# Minibinder design against a Hyphomicrobiales head-tail adaptor protein

The target is a head-tail adaptor protein from Hyphomicrobiales, or possibly one domain of it. The site is a largely hydrophobic surface of strands and neighbouring loops, which the 80-residue starting binder meets with two helices.

Target sequence: MAYETNGFKLLTDGLSGASTMKTWLLDSVDAIATVNTSNYVGDGHARGARQGDIVIVRTRTTTLAGPVTAIHHCWVIDEKTGSDGRGIDLTDGLAITATDTD

Starting binder: SLLDLMSEIQISVVKFVKDPYKKMEFMMKSHKIWKEAEKKYGGPLSKKQQKEAIKEIIELFREYAGDEGVEEFEKALENS

Modelled complex:
């Protein structure tokens, strides 16, 4: 149920001095409605995530290695969340979902 | 799942496309392809319909990120 630090990874750093936007990958077994609650990624700011960064959220089945059931393209909307200022907040994102009931 | 393959395509575009606006365009256009397919077929996509949408998104990848990796995506789609 809880945020798993091993699921949150930097994919690319900023490219030039003119752009510092980073792109992150977040794998989670939690639904997007849980993941995008304030401070769910409770160490995101401490790990370098900043407002405007892109986060590709993959919703996984059962474990972080399980099949992907949804992809959300989110961005960091708030930073320094939580009482300790270490977290971030994400947008709802652009959803790609599938129901495979074969 | 076919969304596993889709996620690999999305991750790969991030590696090859450095312009943040082009990355966002790809993400928005791939979302649009998926949503328009859902509208066309009237609901959640079947496996066959997901393959059709992913095939279009692979061509979008080629447009934004070039040919590197495309053959591997096409083989993975064919084998899934």
């Amino acid at each position: 149920m809880a945020y798993e630090t091993n699921g949150f990874k930097l994919l690319t750093d900023g490219l030039s001095g003119a752009s510092t936007m980073k792109t992150w990958l977040l794998d989670s077994v939690d639904a997007i409605a849980t993941v995008n609650t304030s401070n769910y990624v409770g160490d995101g700011h401490a790990r370098g995530a900043r407002q405007g960064d892109i986060v590709i959220v993959r919703t996984r089945t059962t474990t972080l290695a399980g099949p992907v059931t949804a992809i959300h393209h989110c961005w960091v909307i708030d930073e320094k969340t939580g009482s300790d200022g270490r977290g971030i907040d994400l947008t709802d994102g652009l959803a790609i979902t599938a129901t495979d009931t074969d | 799942s076919l969304l596993d393959l889709m996620s690999e395509i999305q991750i790969s575009v991030v590696k090859f496309v450095k312009d943040p606006y082009k990355k966002m365009e790809f993400m928005m256009k791939s979302h649009k392809i998926w949503k328009e397919a859902e509208k066309k077929y009237g609901g959640p996509l079947s496996k066959k319909q997901q393959k059709e949408a992913i095939k279009e998104i692979i061509e979008l990848f080629r447009e934004y990120a070039g040919d590197e990796g495309v053959e591997e995506f096409e083989k993975a789609l064919e084998n899934s």

All structures and binding effects here are computed, and none is measured in a laboratory. Each trial mutates the best binder so far, called the incumbent, and is compared with it.

## Trial 1: Gln10 to Phe

Gln10 to Phe, in helix 1, ranks higher and becomes the incumbent. The glutamine hydrogen-bonds to target His73. Phenylalanine gives up that bond but lies against His73, Ile71 and Ile96, suggesting that this patch rewards nonpolar surface. Binder Met24 also gains contact with target Trp75.

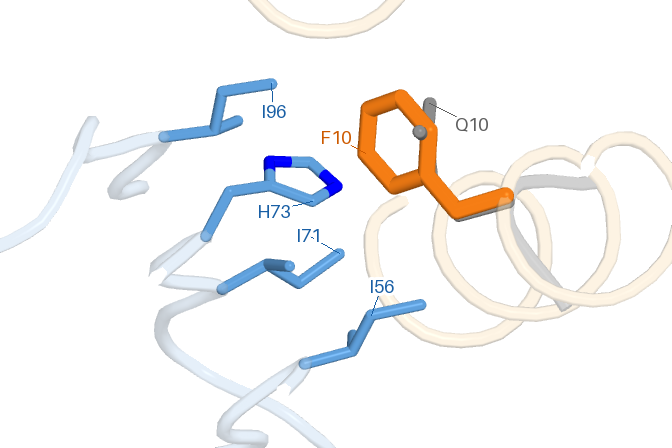
Gln10 to Phe, with the old side chain gray, the new one orange, and target Ile56, Ile71, His73 and Ile96 blue. Here and below, any dashes link polar atoms that lie close in one sampled model; only those that persist from model to model count as bonds in the text.

## Trial 2: Phe10 to Pro

Phe10 to Pro ranks far lower, and the binder cannot be placed reliably. Proline removes the ring that covers target Ile71, His73 and Ile96. Lacking a backbone NH, it probably disrupts helix 1 as well.

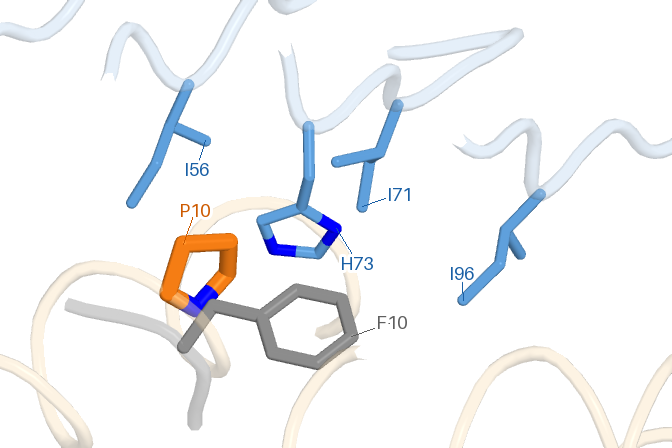
Phe10 to Pro, overlaid on the incumbent's pose near target Ile71, His73 and Ile96.

## Trial 3: Lys18 to Gln

Lys18 to Gln is predicted to be harmless, ranking about level, and the incumbent stays. This loop lysine has no stable target contact, and glutamine only brushes target Ser16 and Gly17, so little seems to be at stake.

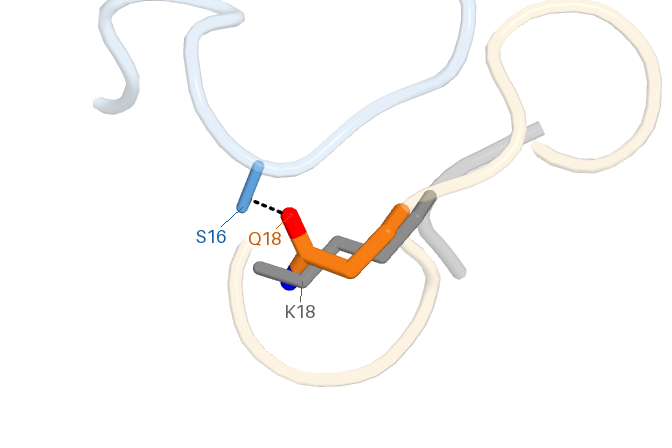
Lys18 to Gln beside target Ser16.

## Trial 4: Val14 to Lys and Met27 to Asn

With Val14 to Lys and Met27 to Asn, computed binding goes down sharply and no dependable pose emerges. In the incumbent, Val14 in helix 1 rests on target Leu11, Thr12 and Thr23, while Met27 in helix 2 covers Ile54, Ile56 and His73. Burying a charge or an amide there is probably costly, though either mutation could be responsible.

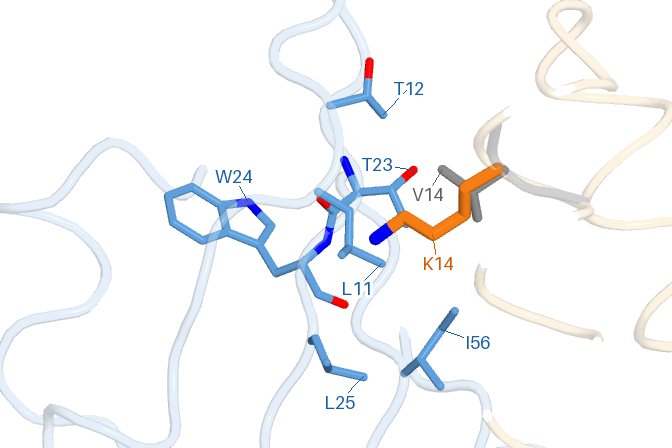
Val14 to Lys, overlaid on the incumbent's pose near target Leu11, Thr12 and Thr23.

## Trial 5: Ser1 to Tyr

Ser1 to Tyr is predicted to diminish binding. The N-terminal serine hydrogen-bonds to the backbone of target Val68, whereas tyrosine leans on Pro67. That packing apparently does not repay the lost bond.

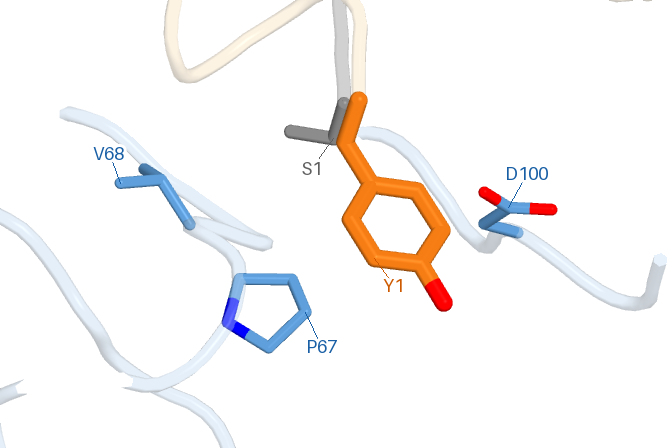
Ser1 to Tyr near target Pro67, Val68 and Asp100.

## Trial 6: Glu8 to Tyr and Ile11 to Thr

Glu8 to Tyr with Ile11 to Thr, both in helix 1, ranks much lower and leaves the binding mode uncertain. The incumbent's Glu8 only grazes target Arg58, but its Ile11 packs against target Leu11 and Leu25. A smaller, polar threonine between leucines is the likelier problem, although the mutations are not tested separately.

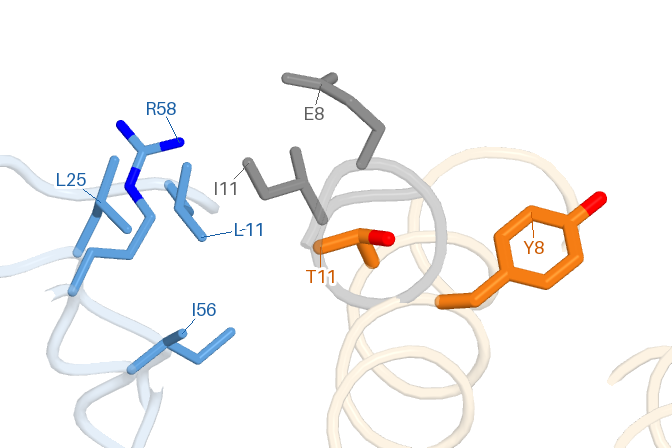
Ile11 to Thr and Glu8 to Tyr, with target Leu11, Leu25, Ile56 and Arg58.

## Trial 7: Pro20 to Tyr

Pro20 to Tyr, in helix 2, is predicted to boost binding and is carried forward. Proline touches target Ser19 and Met21. Tyrosine keeps both, reaches Ile54, and hydrogen-bonds to Trp75 and the Gly52 backbone. A ring tipped with a hydroxyl seems to suit this mix of greasy and polar groups. Binder Lys23 also gains a hydrogen bond to target Thr12, which binder Val14 stops touching.

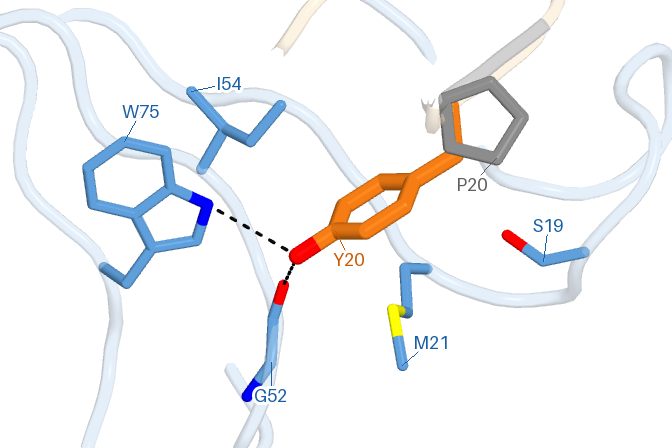
Pro20 to Tyr among target Ser19, Met21, Gly52, Ile54 and Trp75.

## Trial 8: Leu3 to Met, Phe10 to Leu and Tyr20 to Ile

Together, Leu3 to Met, Phe10 to Leu and Tyr20 to Ile are predicted to be very harmful. Met3 keeps most of leucine's contacts, trading target Thr97 for Ile71. Leu10 falls short of target Ile96, and Ile20 cannot form tyrosine's hydrogen bonds to target Gly52 and Trp75. Binder Ser1 and Ser7 lose contacts too, so the cost may be shared.

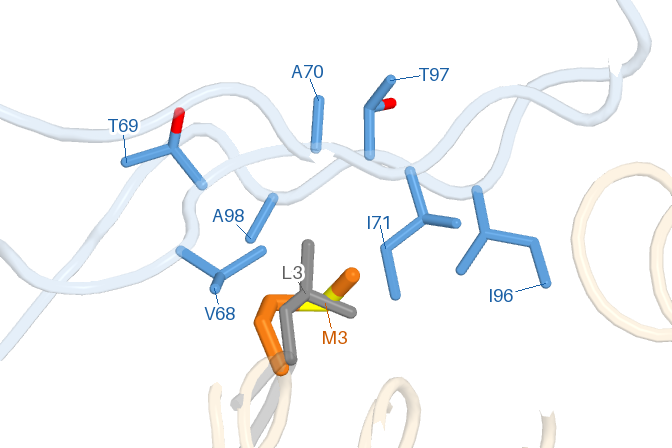
Leu3 to Met beside target Val68, Thr69, Ala70, Ile71 and Ala98.

## Trial 9: His31 to Ser, Lys35 to Arg and Glu38 to Tyr

The helix 2 mutations His31 to Ser, Lys35 to Arg and Glu38 to Tyr rank far lower, with no trustworthy pose. Binder His31 packs on target Leu94 and Ala95 and bonds to the Ala95 backbone, while Lys35 and Glu38 scarcely reach the target. Serine may be too short to replace histidine, but its effect is not isolated.

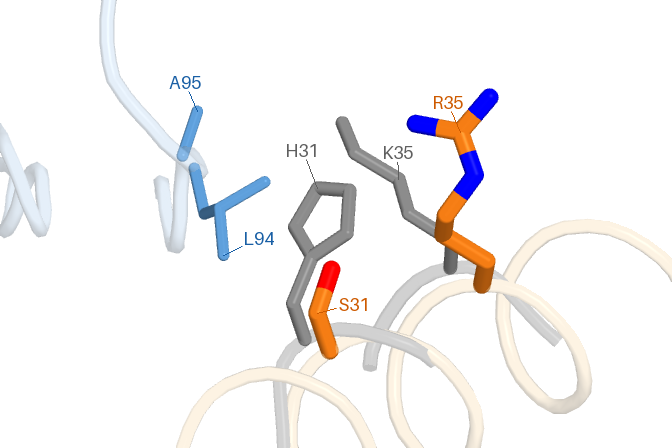
Lys35 to Arg and His31 to Ser, overlaid on the incumbent's pose near target Leu94 and Ala95.

## Trial 10: Tyr20 to Phe and Ser30 to Glu

Computed binding goes down steeply with Tyr20 to Phe and Ser30 to Glu, and the complex is no longer well defined. Phenylalanine lacks the hydroxyl available for bonding to target Gly52 and Trp75. In helix 2, glutamate puts a longer, charged side chain where serine just meets target His73 and Ile96. Either could explain the drop.

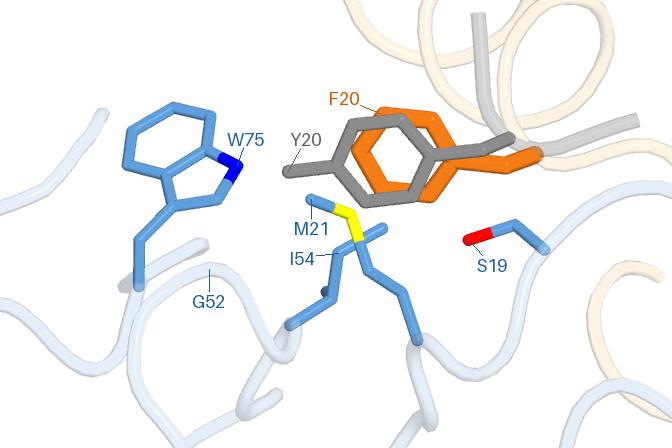
Tyr20 to Phe with target Met21, Gly52, Ile54 and Trp75.

## Trial 11: Leu45 to Pro, Lys47 to Arg and Lys48 to Asn

Leu45 to Pro, Lys47 to Arg and Lys48 to Asn rank higher as a set and form the new incumbent. The old residues, in a loop and helix 3, have no lasting target contact. Now Pro45 and Arg47 make backbone-to-backbone hydrogen bonds with target Thr99 and Thr101, respectively. Arg47 and Asn48 both touch target Asp102, and the Asn48 backbone bonds to it.

Binder Pro44 and Gln50 also engage this C-terminal tail, though His31 loses its bond to target Ala95. The wider interface plausibly explains the gain, but no single mutation can be credited.

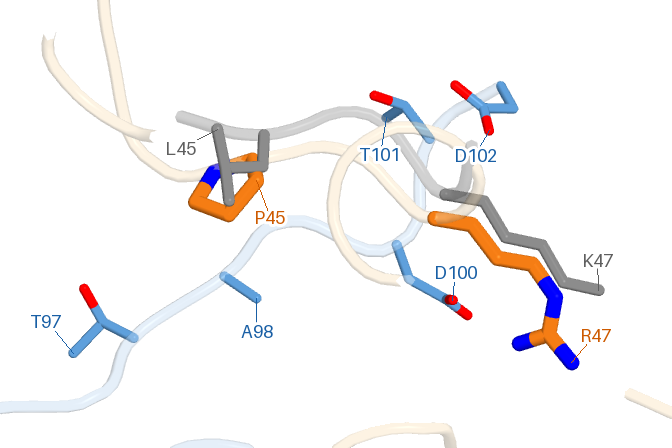
Lys47 to Arg and Leu45 to Pro along target Thr97, Ala98, Asp100, Thr101 and Asp102.

## Trial 12: Val14 to Ile

Val14 to Ile ranks lower. Isoleucine keeps valine's contacts with target Leu11 and Thr23 and adds Ile56, but binder Lys23 loses its hydrogen bond to Thr23. The extra bulk may disturb an already close fit.

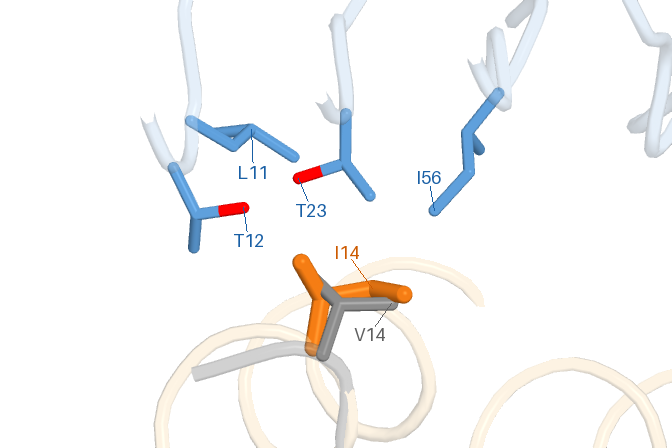
Val14 to Ile among target Leu11, Thr12, Thr23 and Ile56.

## Trial 13: Lys15 to Leu and Lys18 to Gln

Lys15 to Leu with Lys18 to Gln is predicted to be harmful. Leu15, in helix 1, skims target Leu11 and Thr12 where lysine has no steady partner, and position 18 stays marginal. Farther away, the backbone bonds to target Thr99 and Thr101 disappear. Gln18 alone is neutral in trial 3, which casts suspicion on Leu15, but local contacts do not explain the result.

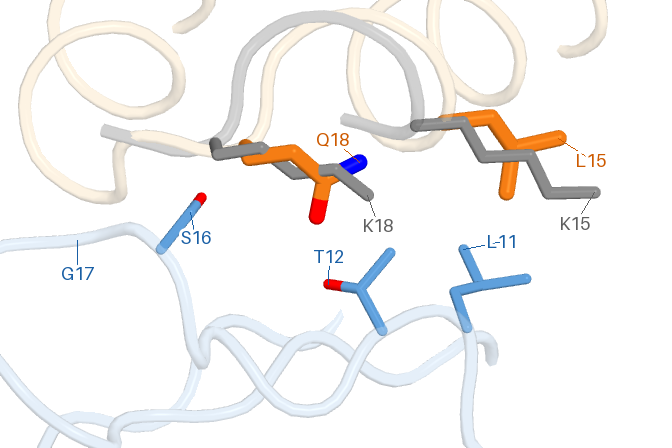
Lys18 to Gln and Lys15 to Leu near target Leu11, Thr12, Ser16 and Gly17.

## Trial 14: Gln50 to Ala

Gln50 to Ala, in helix 3, makes computed binding go down. Glutamine touches target Ala98 and hydrogen-bonds to the Thr99 backbone, and alanine does neither. Binder Arg47 also loses its bond to target Thr101, suggesting that glutamine helps hold the tail.

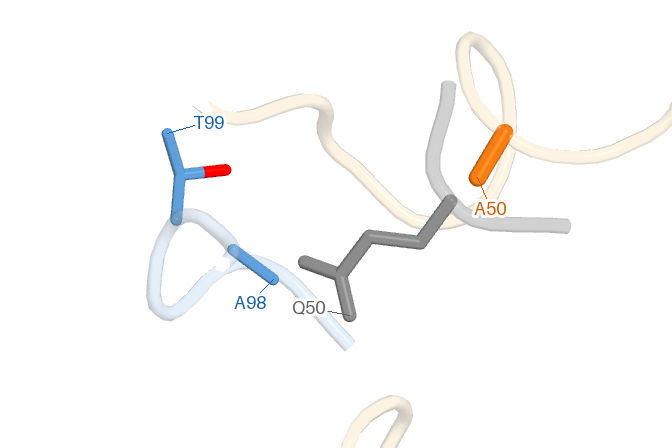
Gln50 to Ala beside target Ala98 and Thr99.

## Trial 15: Phe10 to Met and Glu38 to Tyr

Phe10 to Met plus Glu38 to Tyr is predicted to diminish binding greatly. Methionine keeps target His73 but lets go of Ile71 and Ile96. Tyr38 reaches target Thr99, while the backbone bonds from binder Pro45 and Arg47 to the tail vanish. Thinner central packing and a displaced tail may both contribute.

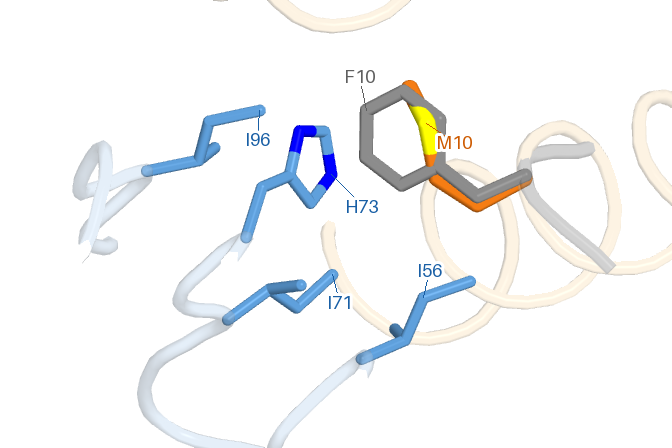
Phe10 to Met with target Ile56, Ile71, His73 and Ile96.

## Trial 16: Arg47 to Gln

Arg47 to Gln ranks far lower and yields no convincing pose. Arginine lies against target Asp102, so losing positive charge beside the acidic tail may matter. Its bond to target Thr101 uses backbone atoms that glutamine shares, and the contacts do not fully explain so large an effect.

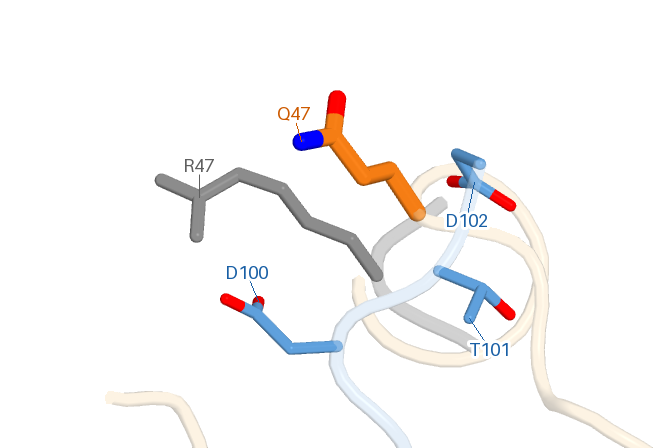
Arg47 to Gln, overlaid on the incumbent's pose near target Asp100, Thr101 and Asp102.

## Trial 17: Phe10 to Ile and Phe16 to Lys

Phe10 to Ile with Phe16 to Lys ranks lower. Ile10 keeps target Ile71 and His73 and swaps Ile96 for Ile56, while binder Arg47 loses its bond to target Thr101. Position 16, in helix 1, has no steady target contact with either residue. Lysine might unsettle the binder's own fold, but the contacts leave the cause open.

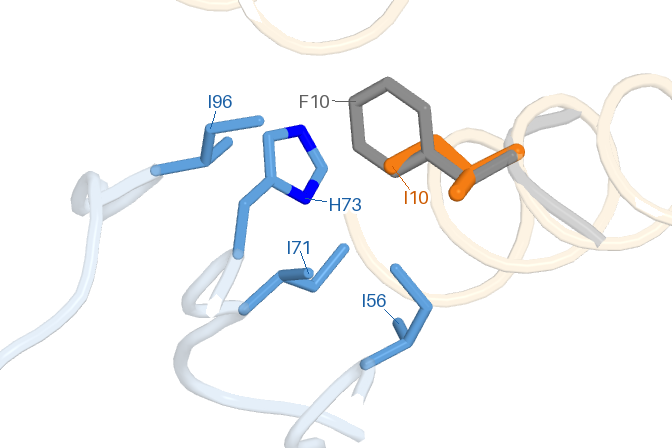
Phe10 to Ile among target Ile56, Ile71, His73 and Ile96.

## Trial 18: Leu3 to Ser

Leu3 to Ser is predicted to be severely harmful, and the binder's placement becomes unreliable. The helix 1 leucine nestles among target Val68, Thr69, Ala70 and Ala98. Small, polar serine probably leaves that space unfilled, removing a hydrophobic anchor.

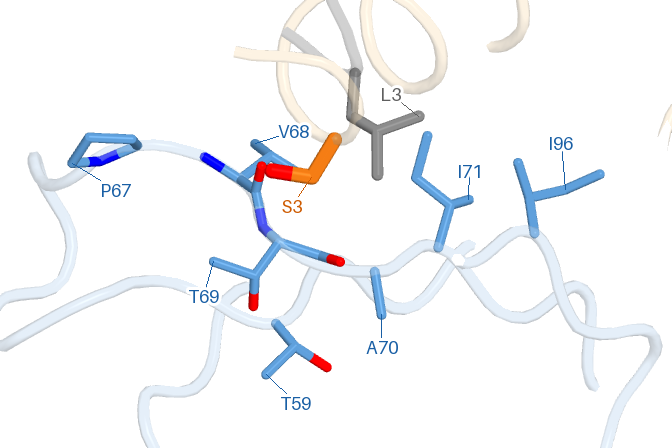
Leu3 to Ser, overlaid on the incumbent's pose near target Val68, Thr69, Ala70 and Ile71.

## Trial 19: Phe10 to Ile and Pro44 to Leu

Phe10 to Ile with Pro44 to Leu is predicted to be helpful and becomes the incumbent. Ile10 again sits on target Ile56, Ile71 and His73, with binder Met6 covering Ile96. In the loop, proline touches only target Ala98, whereas leucine spans Thr97 to Thr99 and bonds to Thr99 through its backbone, which now has an NH to offer. Comparison with trial 17 points toward Leu44, but neither mutation is tested alone.

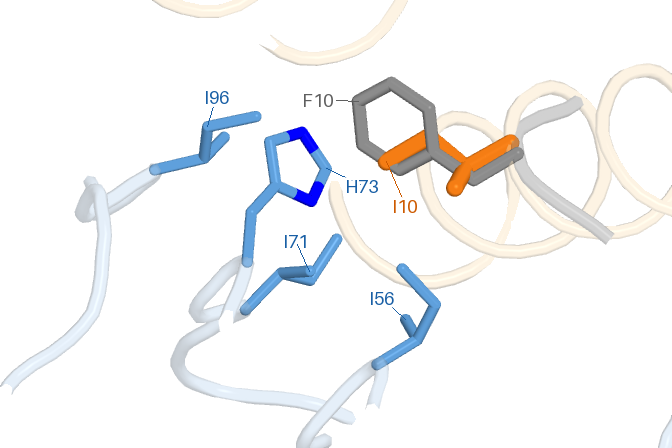
Phe10 to Ile beside target Ile56, Ile71, His73 and Ile96.

## The resulting design

The trial 19 design is the best overall, ranking far higher than the start, with a confidently predicted interface. It carries Gln10 to Ile, Pro20 to Tyr, Pro44 to Leu, Leu45 to Pro, Lys47 to Arg and Lys48 to Asn.

Final binder: SLLDLMSEIIISVVKFVKDYYKKMEFMMKSHKIWKEAEKKYGGLPSRNQQKEAIKEIIELFREYAGDEGVEEFEKALENS

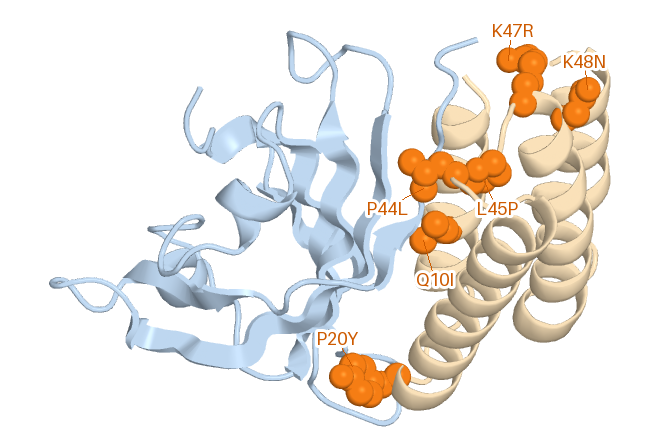
The final complex, with the target pale blue, the binder pale orange, and side chains that differ from the start as orange spheres.

## What this target wants from a binder

The predictions favor a hydrophobic face on helix 1: Leu3 against target Val68 and Ala98, Phe or Ile at position 10 over target Ile71 and His73, and a compact Val14 at target Thr23. On helix 2, they favor Tyr20, which combines packing with hydrogen bonds to target Gly52 and Trp75. Binder Ile11, Met27 and His31 look worth keeping, though they are only mutated in combinations. Trp34, never mutated, covers target Ile96.

The models also favor holding the target's tail, with backbone bonds from binder Leu44 and Pro45, Gln50 against target Ala98, and a positive Arg47, which ends up in a salt bridge with target Asp102.

They disfavor proline within helix 1, polar replacements for hydrophobic anchors, extra bulk at binder positions 1 and 14, and removal of the Arg47 charge or the Gln50 amide.